User: An aspartate flanked by hydrophobic side chains marks the site on my target, a FeoA domain protein from Bacillota. The binder is a nanobody.

Target: MPLTMAKAGERNLIKRVTGKDEVRRFLASLGFVEGESVTVVSEIAGNMILNIKDTRVALDKSMANRIMI

Starting binder: EVQLVESGGGLVQPGGSLRLSCAASRFPFRFTRMYWVRQAPGKGLEWVSEISSDGDETKYPDSVKGRFTISRDNAKNTLYLQMNSLRPEDTAVYYCAALLIDTSAPGGAPVWYRGQGTLVTVSS

Predicted structure:
């Protein structure tokens, strides 16, 4: 399911990242790769606040929809 | 080091039009949801429009729906607001904005960034 459907505080493993090469490369540069753990912290104004590789990231929901868990 | 610079404001009569621009730099604009907000004299900030990073989703409050159009050019790192059928109540300083992580803060806090604003005055 898309990461945008995950609940806050819930740890999830990334199954895959979809989208064009540009999108996948950008997300990979932030740590969003298969097998990596991601946690949803909160949602603010169409953005998801996430923990990935012990780093806080703000991601537009349209980008977070590309991350399958 | 986020940079947002609004331009295109000015004095216009009721019923007129203006196009605002926001030049963005020093953050990944292409992958960032963007916003227009405004502040009328003596008032708080009011959300005016929102656009997803790919440009496919736009949202407006009823107060501007049908009159204002948000758009973006990701190749030029520029956000736009086309304002038509302007009314005196649209008079405000207009800001483009983004929610980004402030990496200088412990824990990487989400922070709203905006530019200096551009003044729009609608008066006969």
């Amino acid at each position: 399911m898309p990461l945008t459907m995950a609940k806050a505080g819930e740890r999830n493993l990334i199954k895959r990242v979809t989208g064009k090469d540009e999108v996948r490369r950008f997300l990979a540069s932030l740590g969003f790769v298969e097998g990596e753990s991601v946690t949803v912290v909160s949602e603010i104004a169409g953005n998801m606040i996430l923990n990935i590789k012990d780093t806080r990231v703000a991601l537009d929901k349209s980008m977070a929809n590309r991350i399958m868990i | 080091e986020v940079q947002l610079v609004e331009s295109g404001g000015g004095l216009v009569q009721p019923g007129g039009s203006l196009r605002l621009s926001c030049a963005a730099s020093r953050f990944p604009f292409r992958f960032t949801r963007m916003y227009w907000v405004r502040q009328a004299p003596g008032k708080g900030l009011e959300w005016v429009s929102e656009i997803s990073s790919d440009g496919d989703e736009t949202k407006y409050p009823d107060s501007v729906k049908g009159r204002f159009t948000i758009s973006r050019d990701n190749a030029k790192n520029t956000l736009y607001l086309q304002m038509n059928s302007l009314r005196p109540e649209d008079t405000a300083v207009y800001y483009c904005a983004a929610l980004l992580i402030d990496t200088s803060a412990p824990g990487g806090a989400p922070v709203w960034y905006r530019g200096q604003g551009t003044l729009v005055t609608v008066s006969s």

Where do they meet?

Advisor: That aspartate is target D60, held by binder R33 and S53, with each chain numbered sequentially rather than by an antibody scheme. CDR1 also covers a helical patch around target F26, while CDR3 lies across the target's strands. All structures and outcomes here are predicted, not measured. Each step starts from the running best, and only improvements carry forward.

User: Binder G108 in CDR3 grazes target R56. What effect does G108->R have on recognition?

Advisor: Predicted recognition suffers. The arginine still only grazes R56, though binder P110 gains contact with target I49. Bringing two positive charges together, or losing glycine's flexibility, may be the cost.

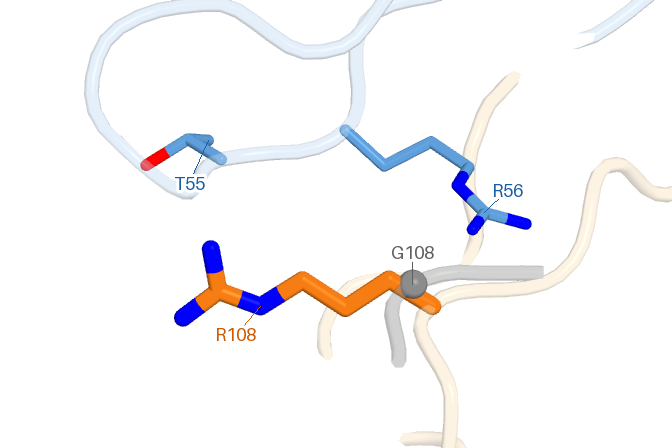
G108->R near target T55 and R56, with the old side chain gray, the new one orange and target residues blue. The close-ups each come from a single predicted structure, whose polar contacts are dashed; some don't hold up in repeat predictions, and the text doesn't count them.

User: Binder W112 in CDR3 rests on target A45. Does W112->F make the binder stickier?

Advisor: Yes, it is predicted to be stickier, and F112 joins the running best. The smaller ring only brushes A45, so the contacts do not explain the gain.

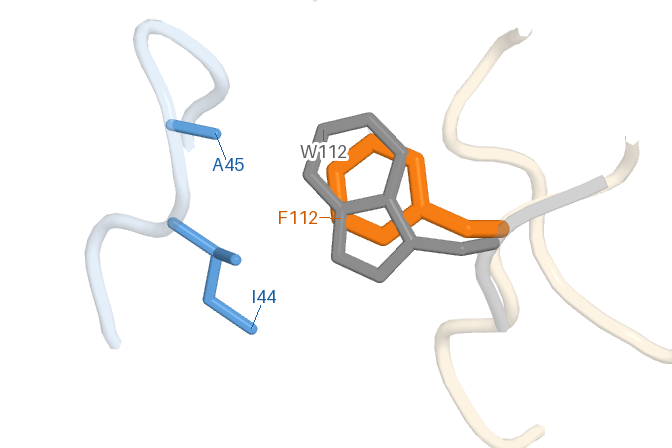
W112->F beside target I44 and A45.

User: Binder D54 in CDR2 lightly touches target S62. Is D54->I favourable?

Advisor: No, it is modelled as unfavourable. Isoleucine only skims target S62, M63 and R66, probably burying too little to repay the loss of a negative charge near that arginine.

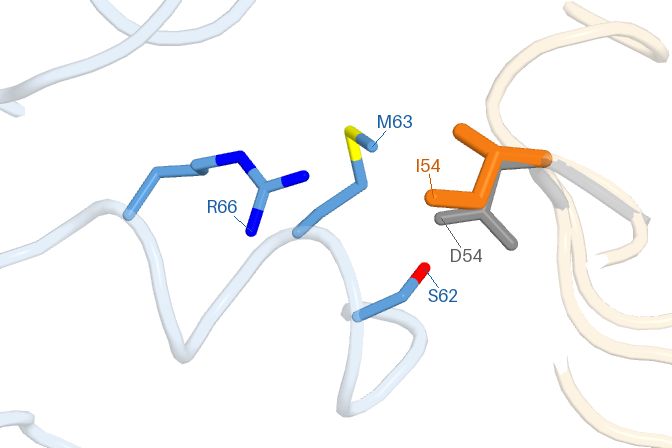
D54->I with target S62, M63 and R66.

User: Binder I101 in CDR3 lies against the target strand at R56, V57 and A58. How does I101->Y alter recognition?

Advisor: Predicted recognition worsens sharply. Tyrosine meets the same residues, but binder P110 moves from target I44 to I49. The bulky ring may disturb how the loop sits.

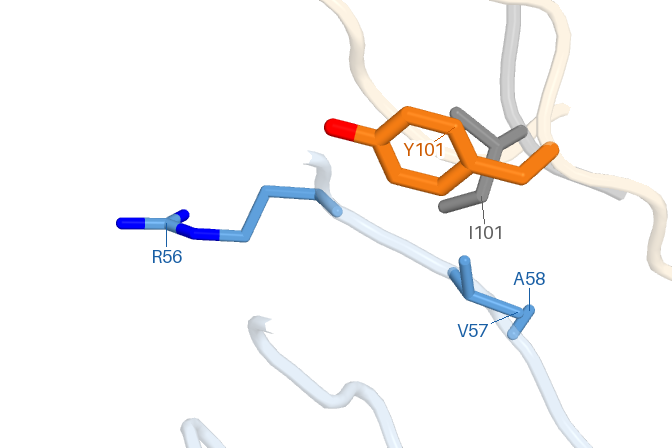
I101->Y against target R56, V57 and A58.

User: Binder S53 in CDR2 sits against target D60 and hydrogen-bonds to it and to target S62. Is S53->D worse than the running best?

Advisor: Yes, predicted binding is far worse. Aspartate keeps the backbone bond to D60 and a bond to S62, and reaches target M63. However, its negative charge lands beside that of D60, so repulsion is the likely cause.

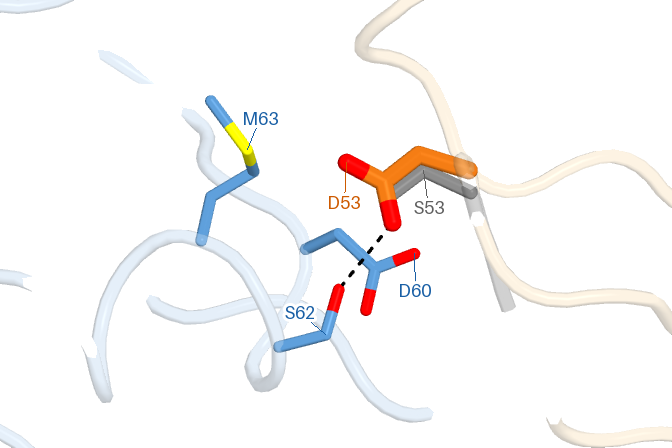
S53->D among target D60, S62 and M63.

User: In CDR2, binder E50 brushes target A45 and G46, and binder S52 brushes target D60 and S62. Tell me what E50->M + S52->N does to affinity.

Advisor: It raises predicted affinity, and both replacements join F112 in the running best. M50 has no stable target contact and N52 touches as lightly as serine, but binder D54 gains a salt bridge to target R66. That bridge may help, as may shedding a negative charge, though neither replacement can take the credit alone.

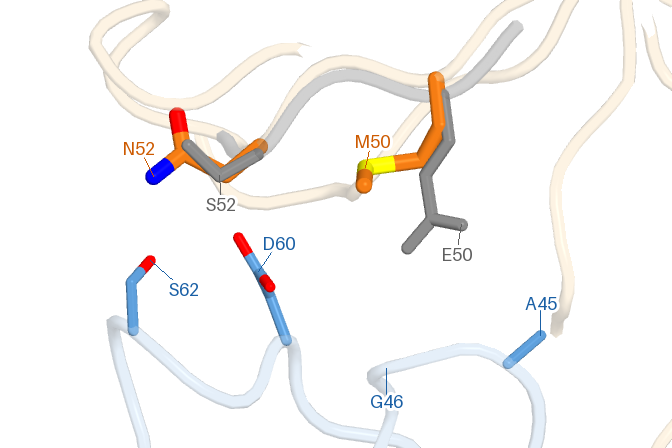
E50->M + S52->N with target A45, G46, D60 and S62.

User: Binder F31 in CDR1 nestles among target E22, V23, F26 and M63. What is the effect of F31->A on recognition?

Advisor: Recognition suffers greatly in the prediction. Of those partners alanine keeps only F26, while adding a backbone hydrogen bond to target D60. Binder R33 and Y35 lose contacts at target G46 and A45, and binder R30 nears the like-charged target R66. The ring probably anchors CDR1 on the helices.

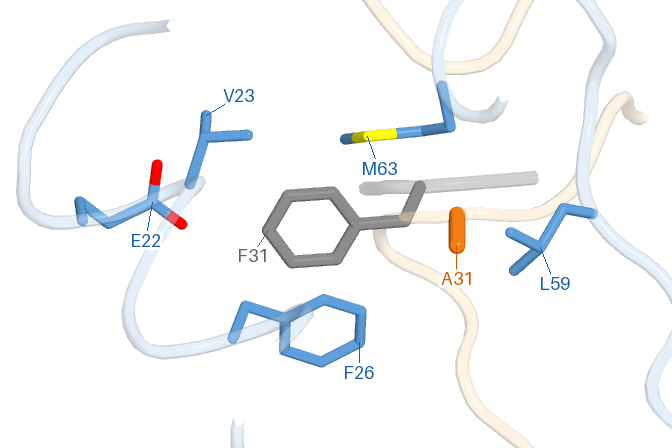
F31->A with target E22, V23, F26, L59 and M63.

User: Binder P28 in CDR1 leans on target F26. Does P28->M make the binder stickier?

Advisor: No, it is expected to be less sticky. Methionine also leans on F26, so the contacts offer no explanation. Proline's rigidity may help shape the loop.

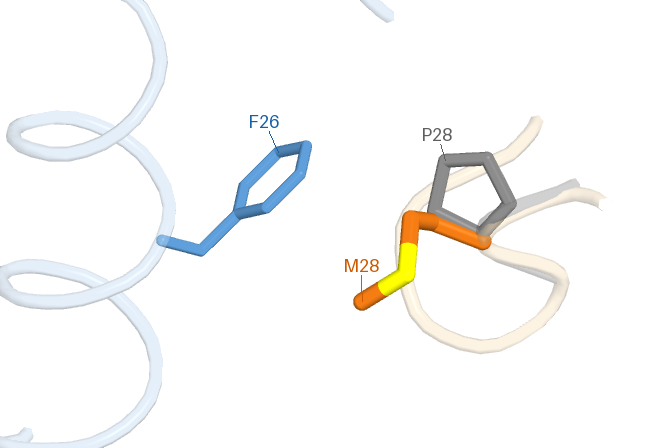
P28->M beside target F26.

User: Returning to binder F31 and its target partners E22, V23, F26 and M63, is F31->I favourable?

Advisor: No, it is computed to be strongly unfavourable. Isoleucine contacts only target L59 and M63. Binder S53 also reaches M63, and binder R30 again approaches target R66. Hydrophobicity alone seems insufficient where a broad, flat ring can span the patch.

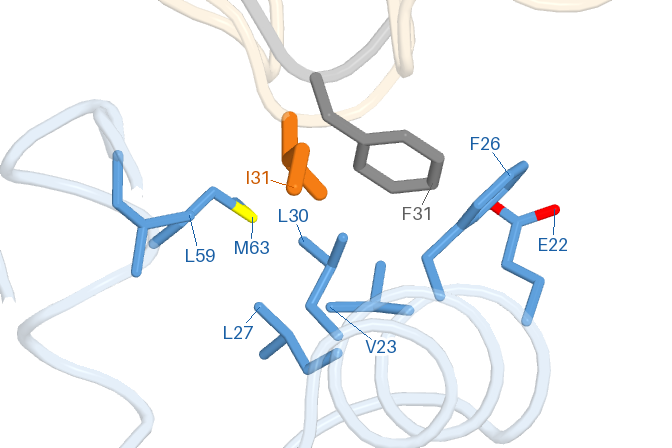
F31->I amid target E22, V23, F26, L27, L30, L59 and M63.

User: How does P28->D, at the binder proline touching target F26, alter recognition?

Advisor: Modelled recognition worsens. Aspartate keeps the F26 contact, but binder F31 loses target E22. As with methionine, this suggests that proline helps position CDR1.

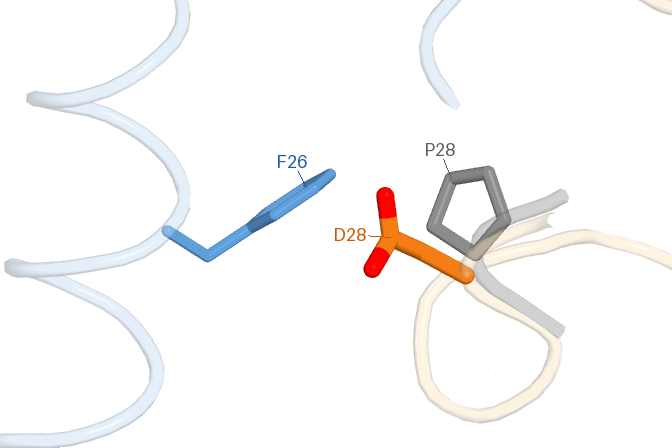
P28->D next to target F26.

User: Binder S53 hydrogen-bonds to target D60 and S62, and binder L99 in CDR3 covers target I44 and N47. Is S53->N + L99->I worse than the running best?

Advisor: Yes, it is predicted to bind far worse. N53 keeps the backbone bond to D60 and meets target M63, but loses serine's other hydrogen bonds. I99 merely skims target I44, A45, N47 and A58. Either replacement could be responsible.

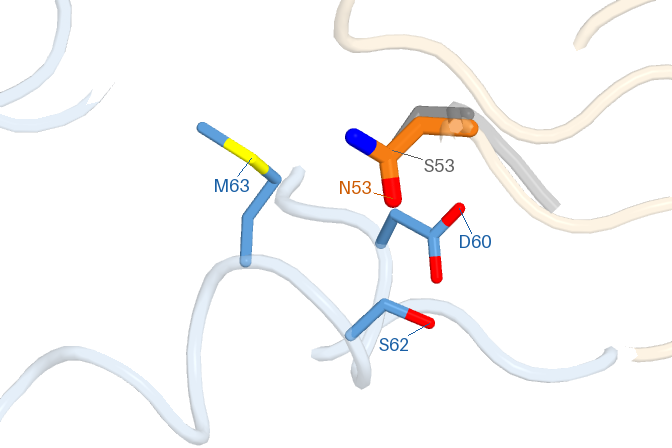
S53->N with target D60, S62 and M63.

User: Binder N52 grazes target D60 and S62, and binder P110 in CDR3 rests on target I44. Tell me what N52->S + P110->L does to affinity.

Advisor: It greatly lowers predicted affinity. S52 still grazes the same pair, while L110 settles on target I49 instead. Binder D54 loses its bridge to target R66, and binder L99 its packing against target I44 and N47. Both losses may matter, and this step cannot separate the replacements.

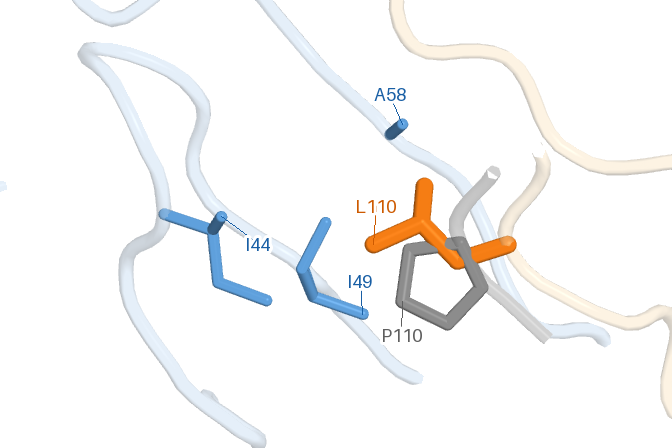
P110->L near target I44, I49 and A58.

User: Binder R30 in CDR1 forms a salt bridge with target E22, and binder I101 lies along target R56, V57 and A58. What effect does R30->S + I101->V have on recognition?

Advisor: Computed recognition suffers badly. S30 makes no lasting contact, while V101 keeps isoleucine's partners. The missing salt bridge is a plausible cause, but valine's smaller size may contribute too.

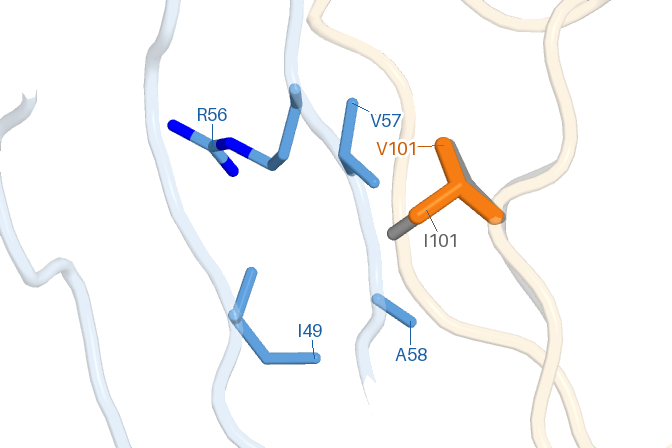
I101->V with target I49, R56, V57 and A58.

User: Binder R33 in CDR1 forms a salt bridge with target D60 and hydrogen-bonds to the backbone of target G46. Does R33->K make the binder stickier?

Advisor: No, it is modelled as less sticky. Lysine touches both residues and keeps the bridge, but loses the hydrogen bond. Arginine's forked tip can probably serve both partners at once.

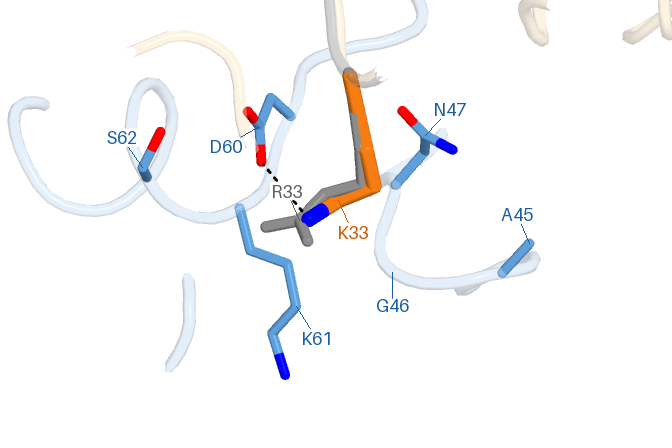
R33->K among target A45, G46, N47, D60, K61 and S62.

User: Binder L99 presses on target I44 and N47. Is L99->V favourable?

Advisor: No, the prediction is unfavourable. Valine only brushes target N47 and A58, although binder P110 picks up target I49. Like isoleucine, valine branches close to the backbone and seems unable to reproduce leucine's fit.

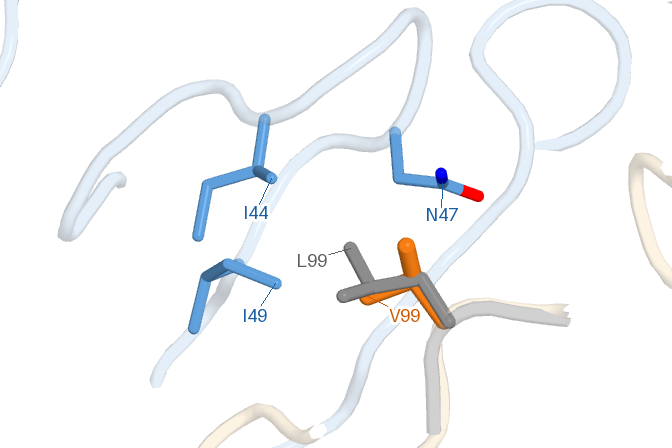
L99->V beside target I44, N47 and I49.

User: Binder P110 sits on target I44. How does P110->Q alter recognition?

Advisor: Predicted recognition worsens greatly. Glutamine touches target I44 and A45, but the whole binder shifts. Binder I101 gains target I44 and N47, while binder P28 loses target F26, binder Y35 loses target A45, and binder R30 nears target R66. Proline probably holds CDR3 in a shape that aligns the wider interface.

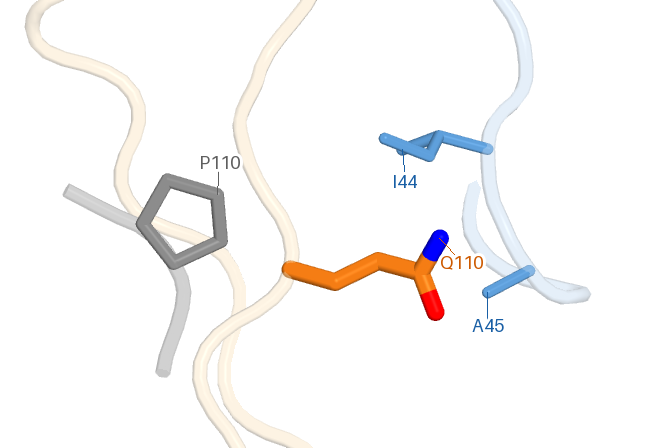
P110->Q near target I44 and A45, with the old binder laid onto the new pose.

User: Binder S53 makes hydrogen bonds to target D60 and S62. Is S53->F worse than the running best?

Advisor: No, it is predicted to bind better and becomes the running best. Phenylalanine keeps the backbone bond to D60 and lies against target V23, D60, S62 and M63, while binder N52 gains a hydrogen bond to S62. Covering the hydrophobic V23 and M63 probably outweighs losing serine's hydroxyl.

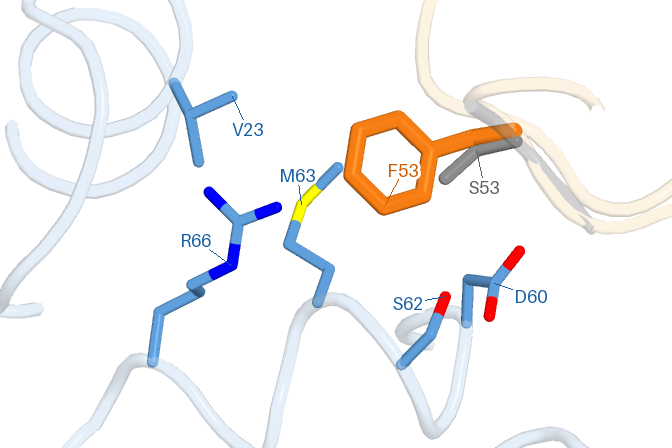
S53->F among target V23, D60, S62, M63 and R66.

User: Which design is best overall?

Advisor: The one carrying E50->M + S52->N + S53->F + W112->F. Its predicted binding is far better than the starting binder's, and its interface is modelled with confidence.

Final binder: EVQLVESGGGLVQPGGSLRLSCAASRFPFRFTRMYWVRQAPGKGLEWVSMINFDGDETKYPDSVKGRFTISRDNAKNTLYLQMNSLRPEDTAVYYCAALLIDTSAPGGAPVFYRGQGTLVTVSS

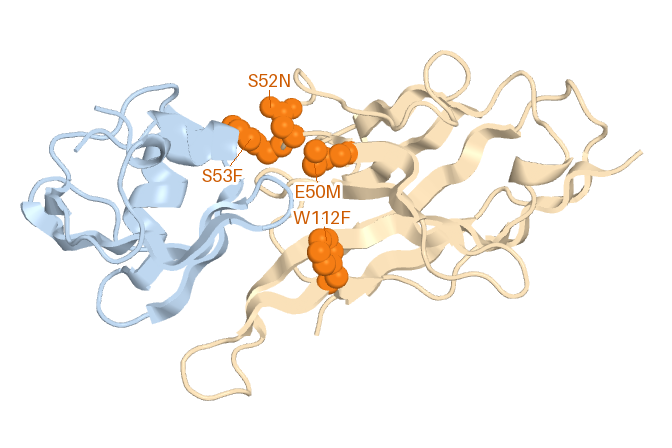
The final complex, with the target pale blue, the binder pale orange and side chains that differ from the start as orange spheres.

User: What does this target want from a binder?

Advisor: The predictions favour aromatic rings at binder positions 31 and 53, covering the helical patch of target V23, F26 and M63. Around them they favour complementary charges: binder R30 with target E22, binder R33 with target D60, and binder D54 with target R66. Binder Y35, never varied, hydrogen-bonds to target A45 and N47.

On the target's strands, they favour the aliphatic shapes of binder L99 and I101. Binder P28, G108 and P110 seem to set the loop shapes, F112 is preferred to tryptophan, and M50 and N52 are supported as a pair.

They disfavour a negative charge beside target D60, arginine near target R56, lysine at binder 33, a non-aromatic side chain at binder 31, a bulky ring at binder 101, and the loss of either interface proline.